# A nanobody against the loops of a CHY-type domain

This site on a CHY-type domain-containing protein posed a mixed chemical problem. It was mostly loop, with hydrophobic side chains lying beside acidic ones, so a binder had to cover the former without leaving the latter short of water or polar partners.

Target sequence: MPTIQGFPIDDETRCIHYQQEIDVVAIQFACCGQFYPCYKCHAESVGHEIKTWPKSEFGANAIYCGKCRKTMAISDYLEKGECTHCGTRFNPGCARHYHIYFDV

Starting nanobody: QVQLQESGGGLVQAGGSLRLSCAASEHTDSINAAGWFRQAPGKEREFVAAILVSRGRAYYADSVKGRFTISRDNAKRTQYLQMSSLKPEDTAVYYCAASKRNLLGRREKYYDYWGQGTQVTVSS

The two are predicted to dock like this:
Amino acid sequence: MPTIQGFPIDDETRCIHYQQEIDVVAIQFACCGQFYPCYKCHAESVGHEIKTWPKSEFGANAIYCGKCRKTMAISDYLEKGECTHCGTRFNPGCARHYHIYFDV
Amino acid sequence: QVQLQESGGGLVQAGGSLRLSCAASEHTDSINAAGWFRQAPGKEREFVAAILVSRGRAYYADSVKGRFTISRDNAKRTQYLQMSSLKPEDTAVYYCAASKRNLLGRREKYYDYWGQGTQVTVSS
């Protein structure tokens, strides 16, 4: 079970920046290996430059589901937008920010 | 057991300011977040503000953002709520709270310790 860094406001990884019912994902950052609810939480927490996941590493289990507390592969997250373990749908608006986390 | 004691409540006119204080007992080393909640007559207790002990990062309910400021003096184990531009709808019993979790929780279930409450009354 990864520790969720940043500024979460509940047990399902909603944070001070993104608080909708479906904001239940956290991302492991390629630059530091830590899980944050969003890129803004990461930016406020660290002093290092952000790094995206290369496409060759999209098999990494870097996506944390706040509902079932399991991780899933980046490739499955980008394809489905939902948890492969419990089926909860993630906020589709997150797609506007995929390029911040992943080399897409 | 951690014990919390509020002070600073009272009667104030609309537009006025008031500062609430909440002191914790010497067993506060396990406290990682502090919060304020309030309960108006006939309503459920609602979140006002929270602050992380380690980072000083604060989070506010929309209804008080820009008017209220939460802060904490870690050396004194004391948290504060500075209330400005007070409105009659801010009238409530204000409760301080503390959490062992490093979480800016908006719900009562995230807080482990509670004060007894202090009345704030804002007259028109």
């Amino acid at each position: 079970m990864p520790t969720i860094q940043g500024f979460p406001i509940d047990d399902e990884t909603r944070c001070i920046h993104y608080q909708q019912e479906i904001d239940v994902v956290a991302i492991q950052f390629a630059c530091c290996g830590q899980f944050y609810p969003c890129y803004k939480c990461h930016a406020e927490s660290v002093g290092h430059e952000i790094k995206t996941w290369p496409k060759s590493e999209f098999g990494a289990n870097a996506i944390y589901c706040g509902k079932c507390r399991k991780t899933m592969a980046i490739s499955d997250y980008l394809e489905k937008g939902e948890c492969t373990h419990c089926g909860t749908r993630f906020n589709p608006g997150c797609a506007r920010h995929y390029h911040i986390y992943f080399d897409v | 057991q951690v014990q919390l004691q509020e002070s600073g409540g009272g009667l104030v006119q609309a537009g006025g300011s008031l500062r609430l204080s909440c002191a914790a007992s010497e067993h506060t080393d396990s406290i990682n977040a502090a919060g304020w909640f309030r309960q108006a007559p006939g309503k459920e207790r609602e979140f006002v503000a929270a602050i992380l002990v380690s980072r000083g990062r604060a989070y506010y309910a929309d209804s008080v953002k820009g008017r209220f400021t939460i802060s904490r003096d870690n050396a004194k184990r004391t948290q504060y709520l500075q209330m400005s531009s007070l409105k009659p709808e801010d009238t409530a019993v204000y409760y301080c709270a503390a959490s062992k979790r490093n979480l800016l929780g908006r719900r009562e279930k995230y807080y482990d310790y509670w004060g007894q409450g202090t009345q704030v009354t804002v007259s028109s």

All structures here were computed models, and all outcomes were predicted from them rather than measured. Numbering is sequential along each chain, not by an antibody scheme. Each variant was built on and compared with the baseline, the best design up to that point.

## CDR2 and its partners in CDR3

Y59E replaced a CDR2 tyrosine that lay against target I9, I16 and Q19 and hydrogen-bonded to Q19. With this change, predicted binding weakened sharply, and no reliable pose emerged. A carboxylate was probably a poor substitute for a ring covering two isoleucines.

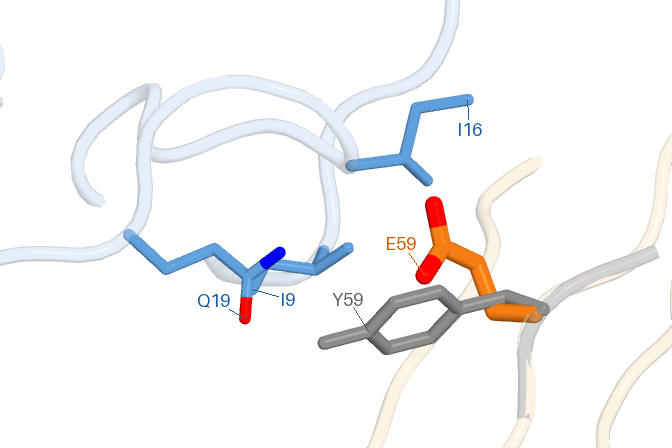
Y59E laid onto the earlier pose, with the old side chain gray, the new one orange, and target I9, I16 and Q19 blue. Each close-up shows one of several predicted models, with close polar atoms joined by dashes; the text goes by what most predictions agree on, which may be fewer bonds.

T28S, R55K and L103I came together. T28 in CDR1 had no stable contact, R55 in CDR2 touched target S45 and bonded to the E44 backbone, and L103 in CDR3 covered target P8, I9 and D10. So changed, the binder was predicted to bind about as before, and the baseline stood. I103 kept the leucine's partners, while K55 moved to target F7. Elsewhere, gains seemed to offset losses: binder K109 and Y110 bonded to target D11 in place of binder R101, N102 reached the target's G6 backbone, and R106 released target Q19.

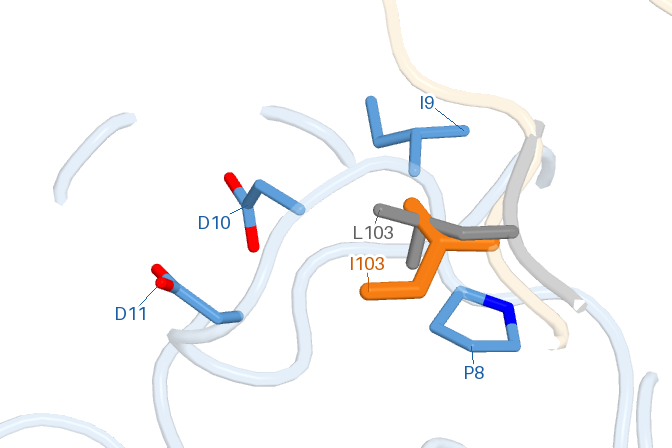
L103I beside target P8, I9, D10 and D11.

R57H, Y59I and Y110N removed an arginine that touched target F7 and I16 and salt-bridged E44, the tyrosine over target I9, I16 and Q19, and a CDR3 tyrosine against target D10. Were these adopted, the model indicated, the target would be held far more weakly. The pose was uncertain, plausibly because a charge pair and both tyrosine rings went at once.

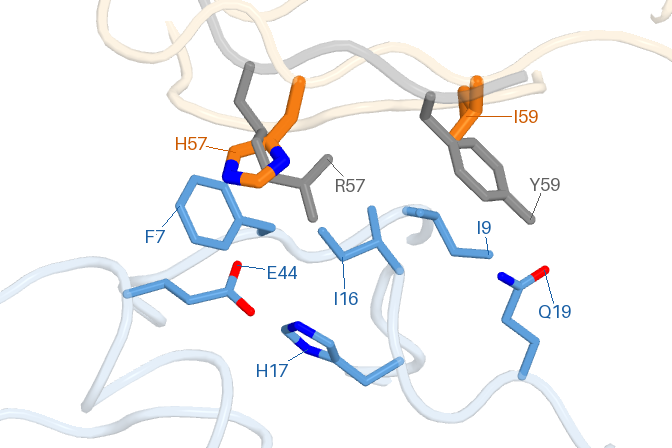
R57H and Y59I with target F7, I9, I16, Q19 and E44.

## CDR3 along the aspartates

R101W exchanged a CDR3 arginine, salt-bridged to target D11, for tryptophan. This variant was expected to bind more tightly and became the baseline. W101 rested against target D11, binder Y110 gained a hydrogen bond to that aspartate, and L103 lost target I9. The new packing and hydrogen bond may have outweighed an exposed salt bridge.

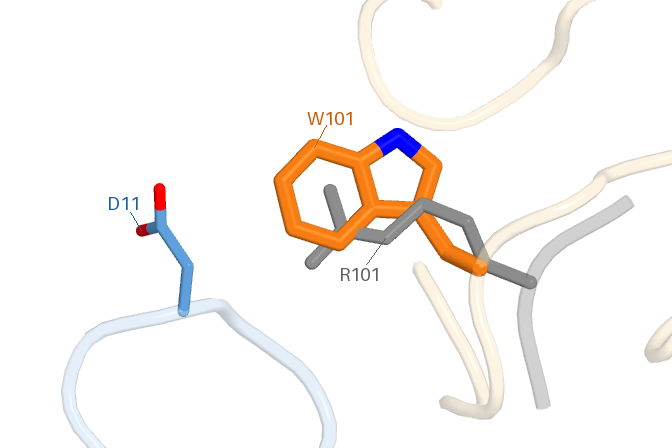
R101W beside target D11.

T28S, R55K and L103I returned on this background. T28 still had no partner, R55 touched target F7 and bonded to S45 and the E44 backbone, and L103 covered target P8 and D10. With the trio, modelled binding weakened. K55 met target F7 and the S45 backbone, and I103 spanned target P8 through D11, but W101 lost target D11 and R106 lost target Q19. The same changes had been neutral earlier, so their effect apparently depended on binder residue 101.

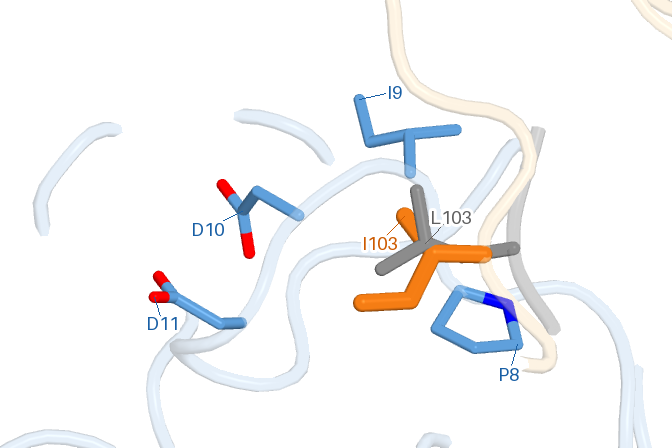
L103I with target P8, I9, D10 and D11.

L103I was then made alone, at the leucine over target P8 and D10. The resulting binder was predicted to engage the target less readily. Isoleucine again added target I9 and D11, the same W101 and R106 contacts disappeared, and R55 lost its bond to target S45. The branched side chain may have competed with the tryptophan for the aspartate.

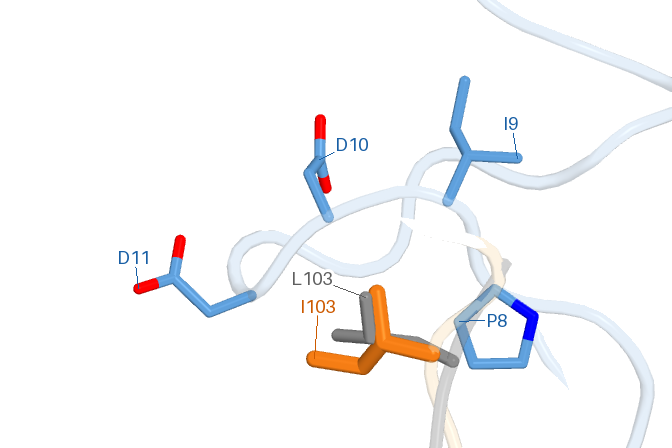
L103I against the target stretch from P8 to D11.

R55K, K100E and W101R altered the arginine at target F7, E44 and S45, a CDR3 lysine without a lasting contact, and the tryptophan on target D11. Had they been adopted, the predicted hold would have been weaker. R101 regained its salt bridge and L103 regained target I9, but K55 kept only target F7. Undoing the tryptophan's gain and losing the hydrogen bonds at 55 could both have contributed.

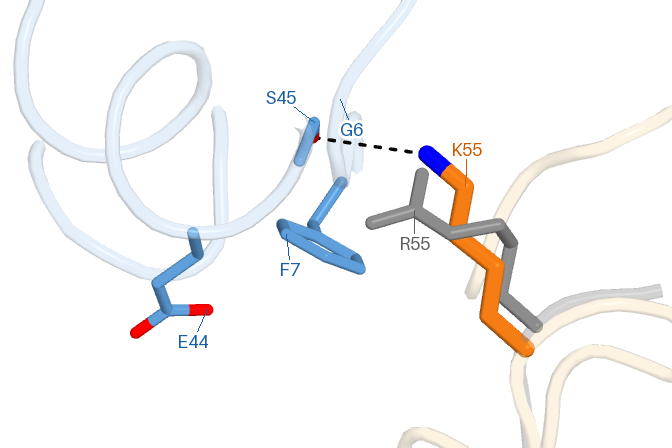
R55K with target G6, F7, E44 and S45.

W101K, L103F and Y110K changed the tryptophan on target D11, the leucine on target P8 and D10, and the tyrosine that now touched both aspartates and bonded to D11. This variant was expected to bind far less tightly than the baseline, and it could not be placed reliably. Adding positive charge near the acids evidently did not make up for the altered shapes.

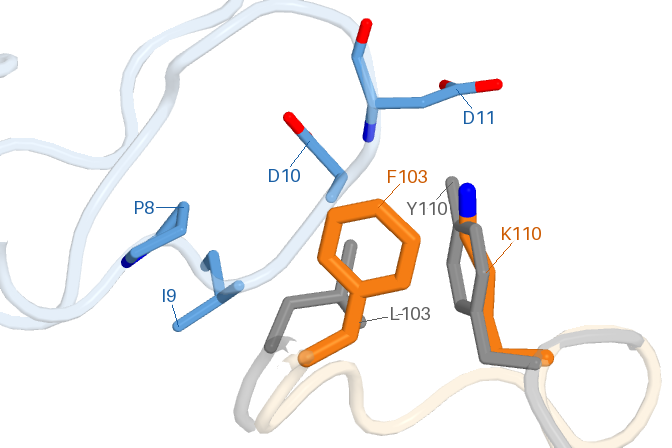
L103F and Y110K laid onto the earlier pose, with target P8 through D11.

L103I, R106Y and Y110M replaced that same leucine, the arginine bonded to target Q19, and the tyrosine on target D10 and D11. With these, computed binding fell steeply, leaving no dependable pose. Isoleucine alone had cost less, which suggested further damage from one or both of the other changes.

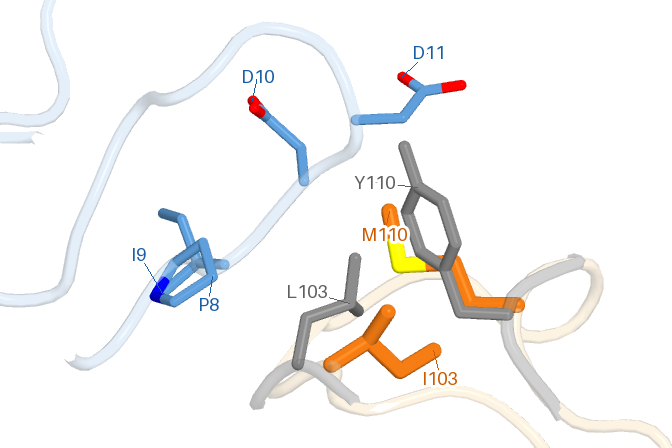
L103I and Y110M overlaid on the earlier pose, with target P8 through D11.

## The CDR3 leucines at the target's proline

L104N changed a leucine that touched target F7 and shared a backbone hydrogen bond with target P8. Carrying asparagine, the binder was predicted to bind much less readily, and its placement was unresolved. Asparagine can make the same backbone bond, so the hydrophobic side chain had probably helped to seat the loop.

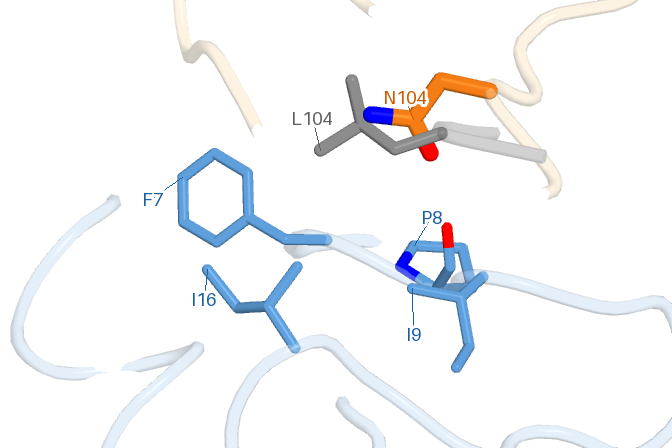
L104N laid onto the earlier pose, near target F7, P8, I9 and I16.

L103G removed the side chain lying over target P8 and D10. Were it adopted, the target would be held far more weakly, according to the model. Glycine only grazed target P8, the pose shifted, W101 left target D11, and R55 lost its bond to target S45. Lost packing and a more flexible loop were both plausible causes.

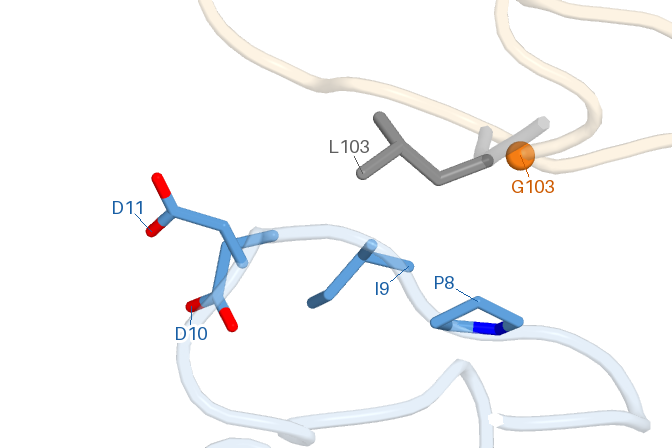
L103G beside target P8, I9, D10 and D11.

R55S, W101R and L103Y changed the arginine at target F7, E44 and S45, the tryptophan on target D11, and the leucine on target P8 and D10. The variant was expected to bind much less tightly, and no convincing complex formed. Both aromatic replacements at 103 had now fared badly, hinting at limited room, though neither was tested alone.

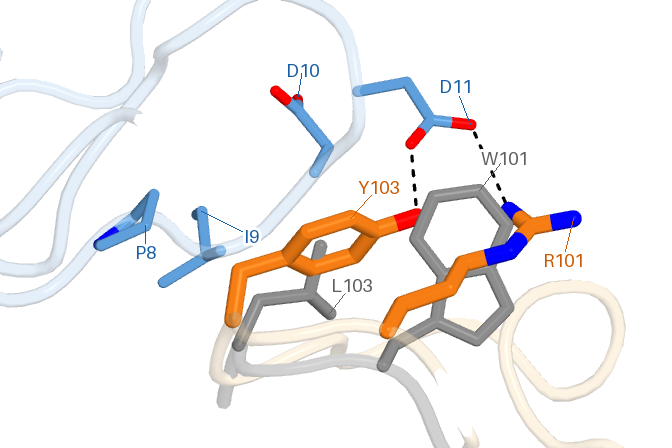
L103Y and W101R with target P8 through D11.

## Around the target's phenylalanine

L52A shortened a CDR2 leucine resting on target F7. With alanine there, predicted binding weakened. A52 still touched the ring and binder N102 bonded to the target's G6 backbone, but R55 lost its bonds to target E44 and S45, and W101 lost target D11. The smaller residue seemingly let the loops resettle at a net cost.

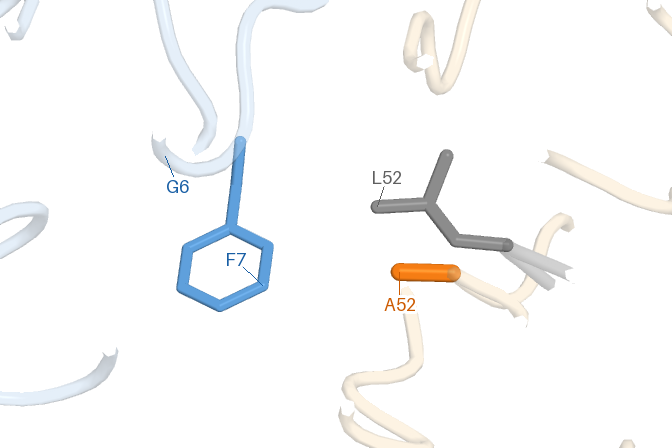
L52A beside target G6 and F7.

R57W replaced the arginine that lay on target F7 and paired with target E44. Bearing tryptophan, the binder was modelled as binding far less readily, with no trustworthy pose. An indole cannot supply the salt bridge, and its bulk may also have fitted poorly.

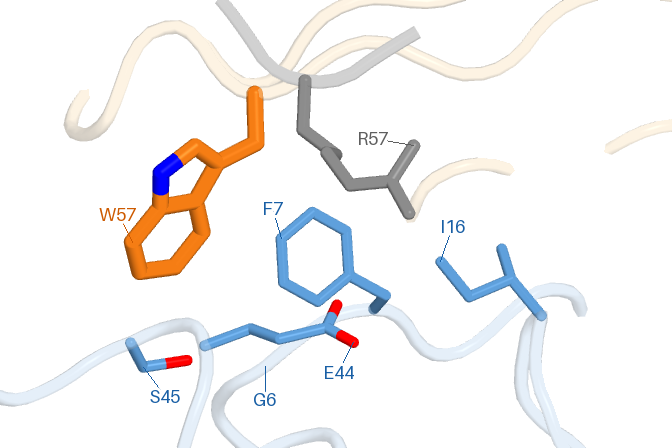
R57W among target G6, F7, I16, E44 and S45.

L52M, G105S and Y110F altered the leucine on target F7, a CDR3 glycine just brushing target I9, and the tyrosine on target D10 and D11. Had they been adopted, the computed hold would have been much weaker. No clear pose remained to explain this, although loss of the tyrosine hydroxyl and crowding at the glycine were both candidates.

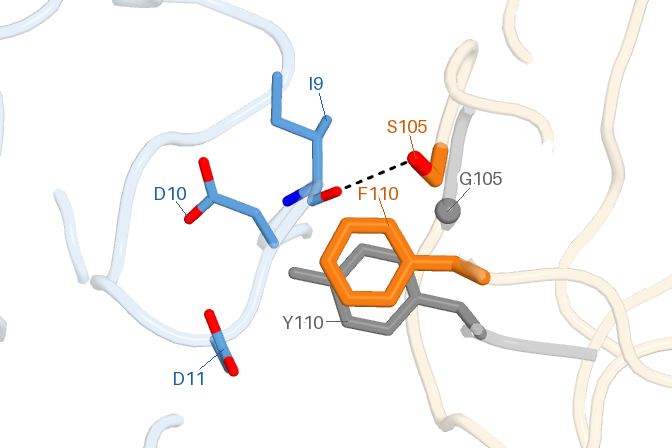
Y110F and G105S with target I9, D10 and D11.

L52A, R55K and L103I combined changes at the leucine on target F7, the arginine at target F7, E44 and S45, and the leucine on target P8 and D10. This variant was predicted to bind more tightly, and all three changes entered the baseline. A52 and K55 shared target F7, K55 also bonded to the target's S45 backbone, and I103 covered target I9 through D11. Binder N102 gained the target's G6 backbone, while W101 and R106 lost their contacts. Since L52A and L103I had each hurt alone, the benefit probably came from the changes accommodating one another.

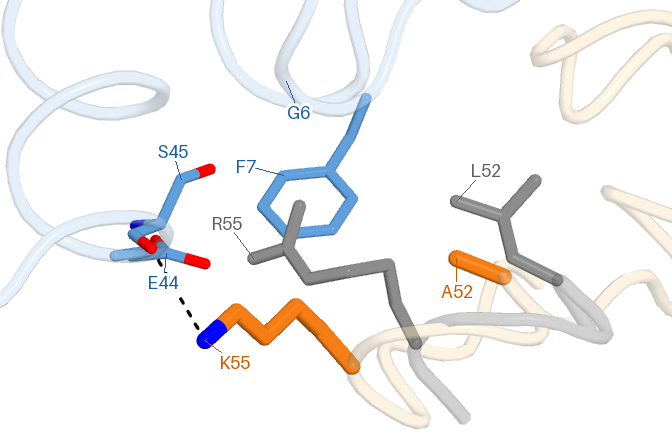
R55K and L52A with target G6, F7, E44 and S45.

## Across the interface and its rim

R57S, L104K and Y110N replaced the arginine at target F7, I16 and E44, the leucine bonded through its backbone to target P8, and the tyrosine on target D10 and D11. With these changes, predicted binding dropped greatly and the pose became indeterminate. That fitted earlier losses involving each position, though the individual effects could not be separated.

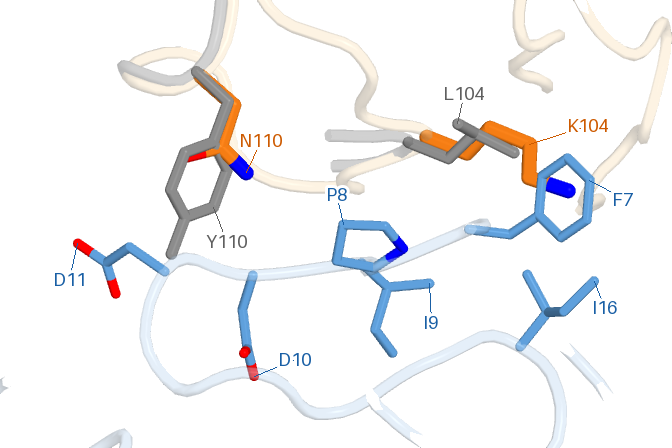
Y110N and L104K laid onto the earlier pose, with target F7 through D11 and I16.

T28S, A58P and W101R changed one residue in each CDR, none then in stable contact with the target. The altered binder was expected to bind more readily, and it became the baseline. The new residues made no lasting contacts either, but binder R106 recovered its hydrogen bond to target Q19. Proline may have stiffened CDR2, but the contacts did not reveal which change helped.

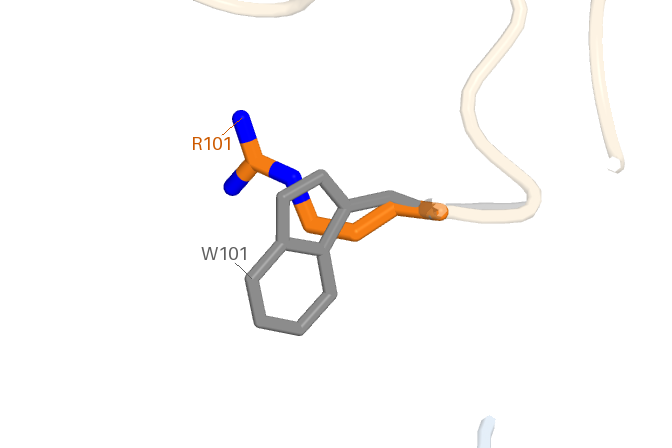
W101R, with no target residue close enough to be drawn.

## The interface as a whole

That variant was the best overall, with far better predicted binding than the start. It carried T28S, L52A, R55K, A58P and L103I, and residue 101 had returned to arginine.

Final nanobody: QVQLQESGGGLVQAGGSLRLSCAASEHSDSINAAGWFRQAPGKEREFVAAIAVSKGRPYYADSVKGRFTISRDNAKRTQYLQMSSLKPEDTAVYYCAASKRNILGRREKYYDYWGQGTQVTVSS

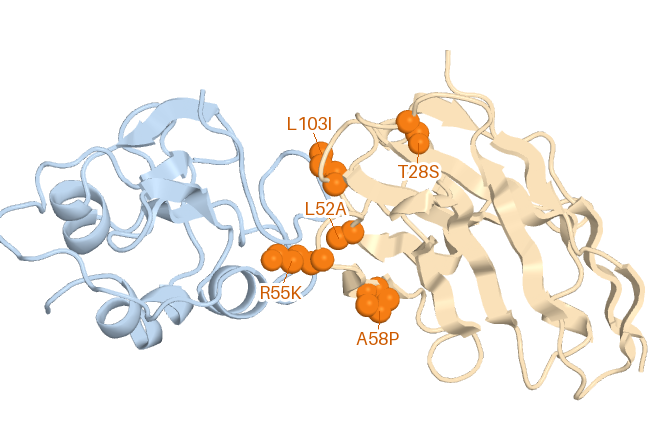
The final complex, with the target pale blue, the binder pale orange, and side chains that differ from the start as orange spheres.

In CDR2, the predictions favored arginine at 57 to cover target F7 and I16 while pairing with E44, and tyrosine at 59 to cover target I9 and I16 while bonding to Q19. Alanine at 52 and lysine at 55 suited target F7 when introduced together with isoleucine at 103.

In CDR3, they favored a medium-sized aliphatic residue at 103 along target P8 through D11, leucine at 104 with its backbone bonded to target P8, and tyrosine at 110 against the aspartates, although 110 was never changed alone. Binder N102 and R106 added hydrogen bonds to target G6 and Q19, and the preferred residue at 101 appeared to depend on the rest of the design.

The clearest things to avoid were an acid at 59, tryptophan at 57, glycine at 103 and a polar residue at 104, with weaker evidence against rings at 103. Overall, the models favored close packing on the target's hydrophobic residues with polar partners alongside, and they rewarded some changes only in combination.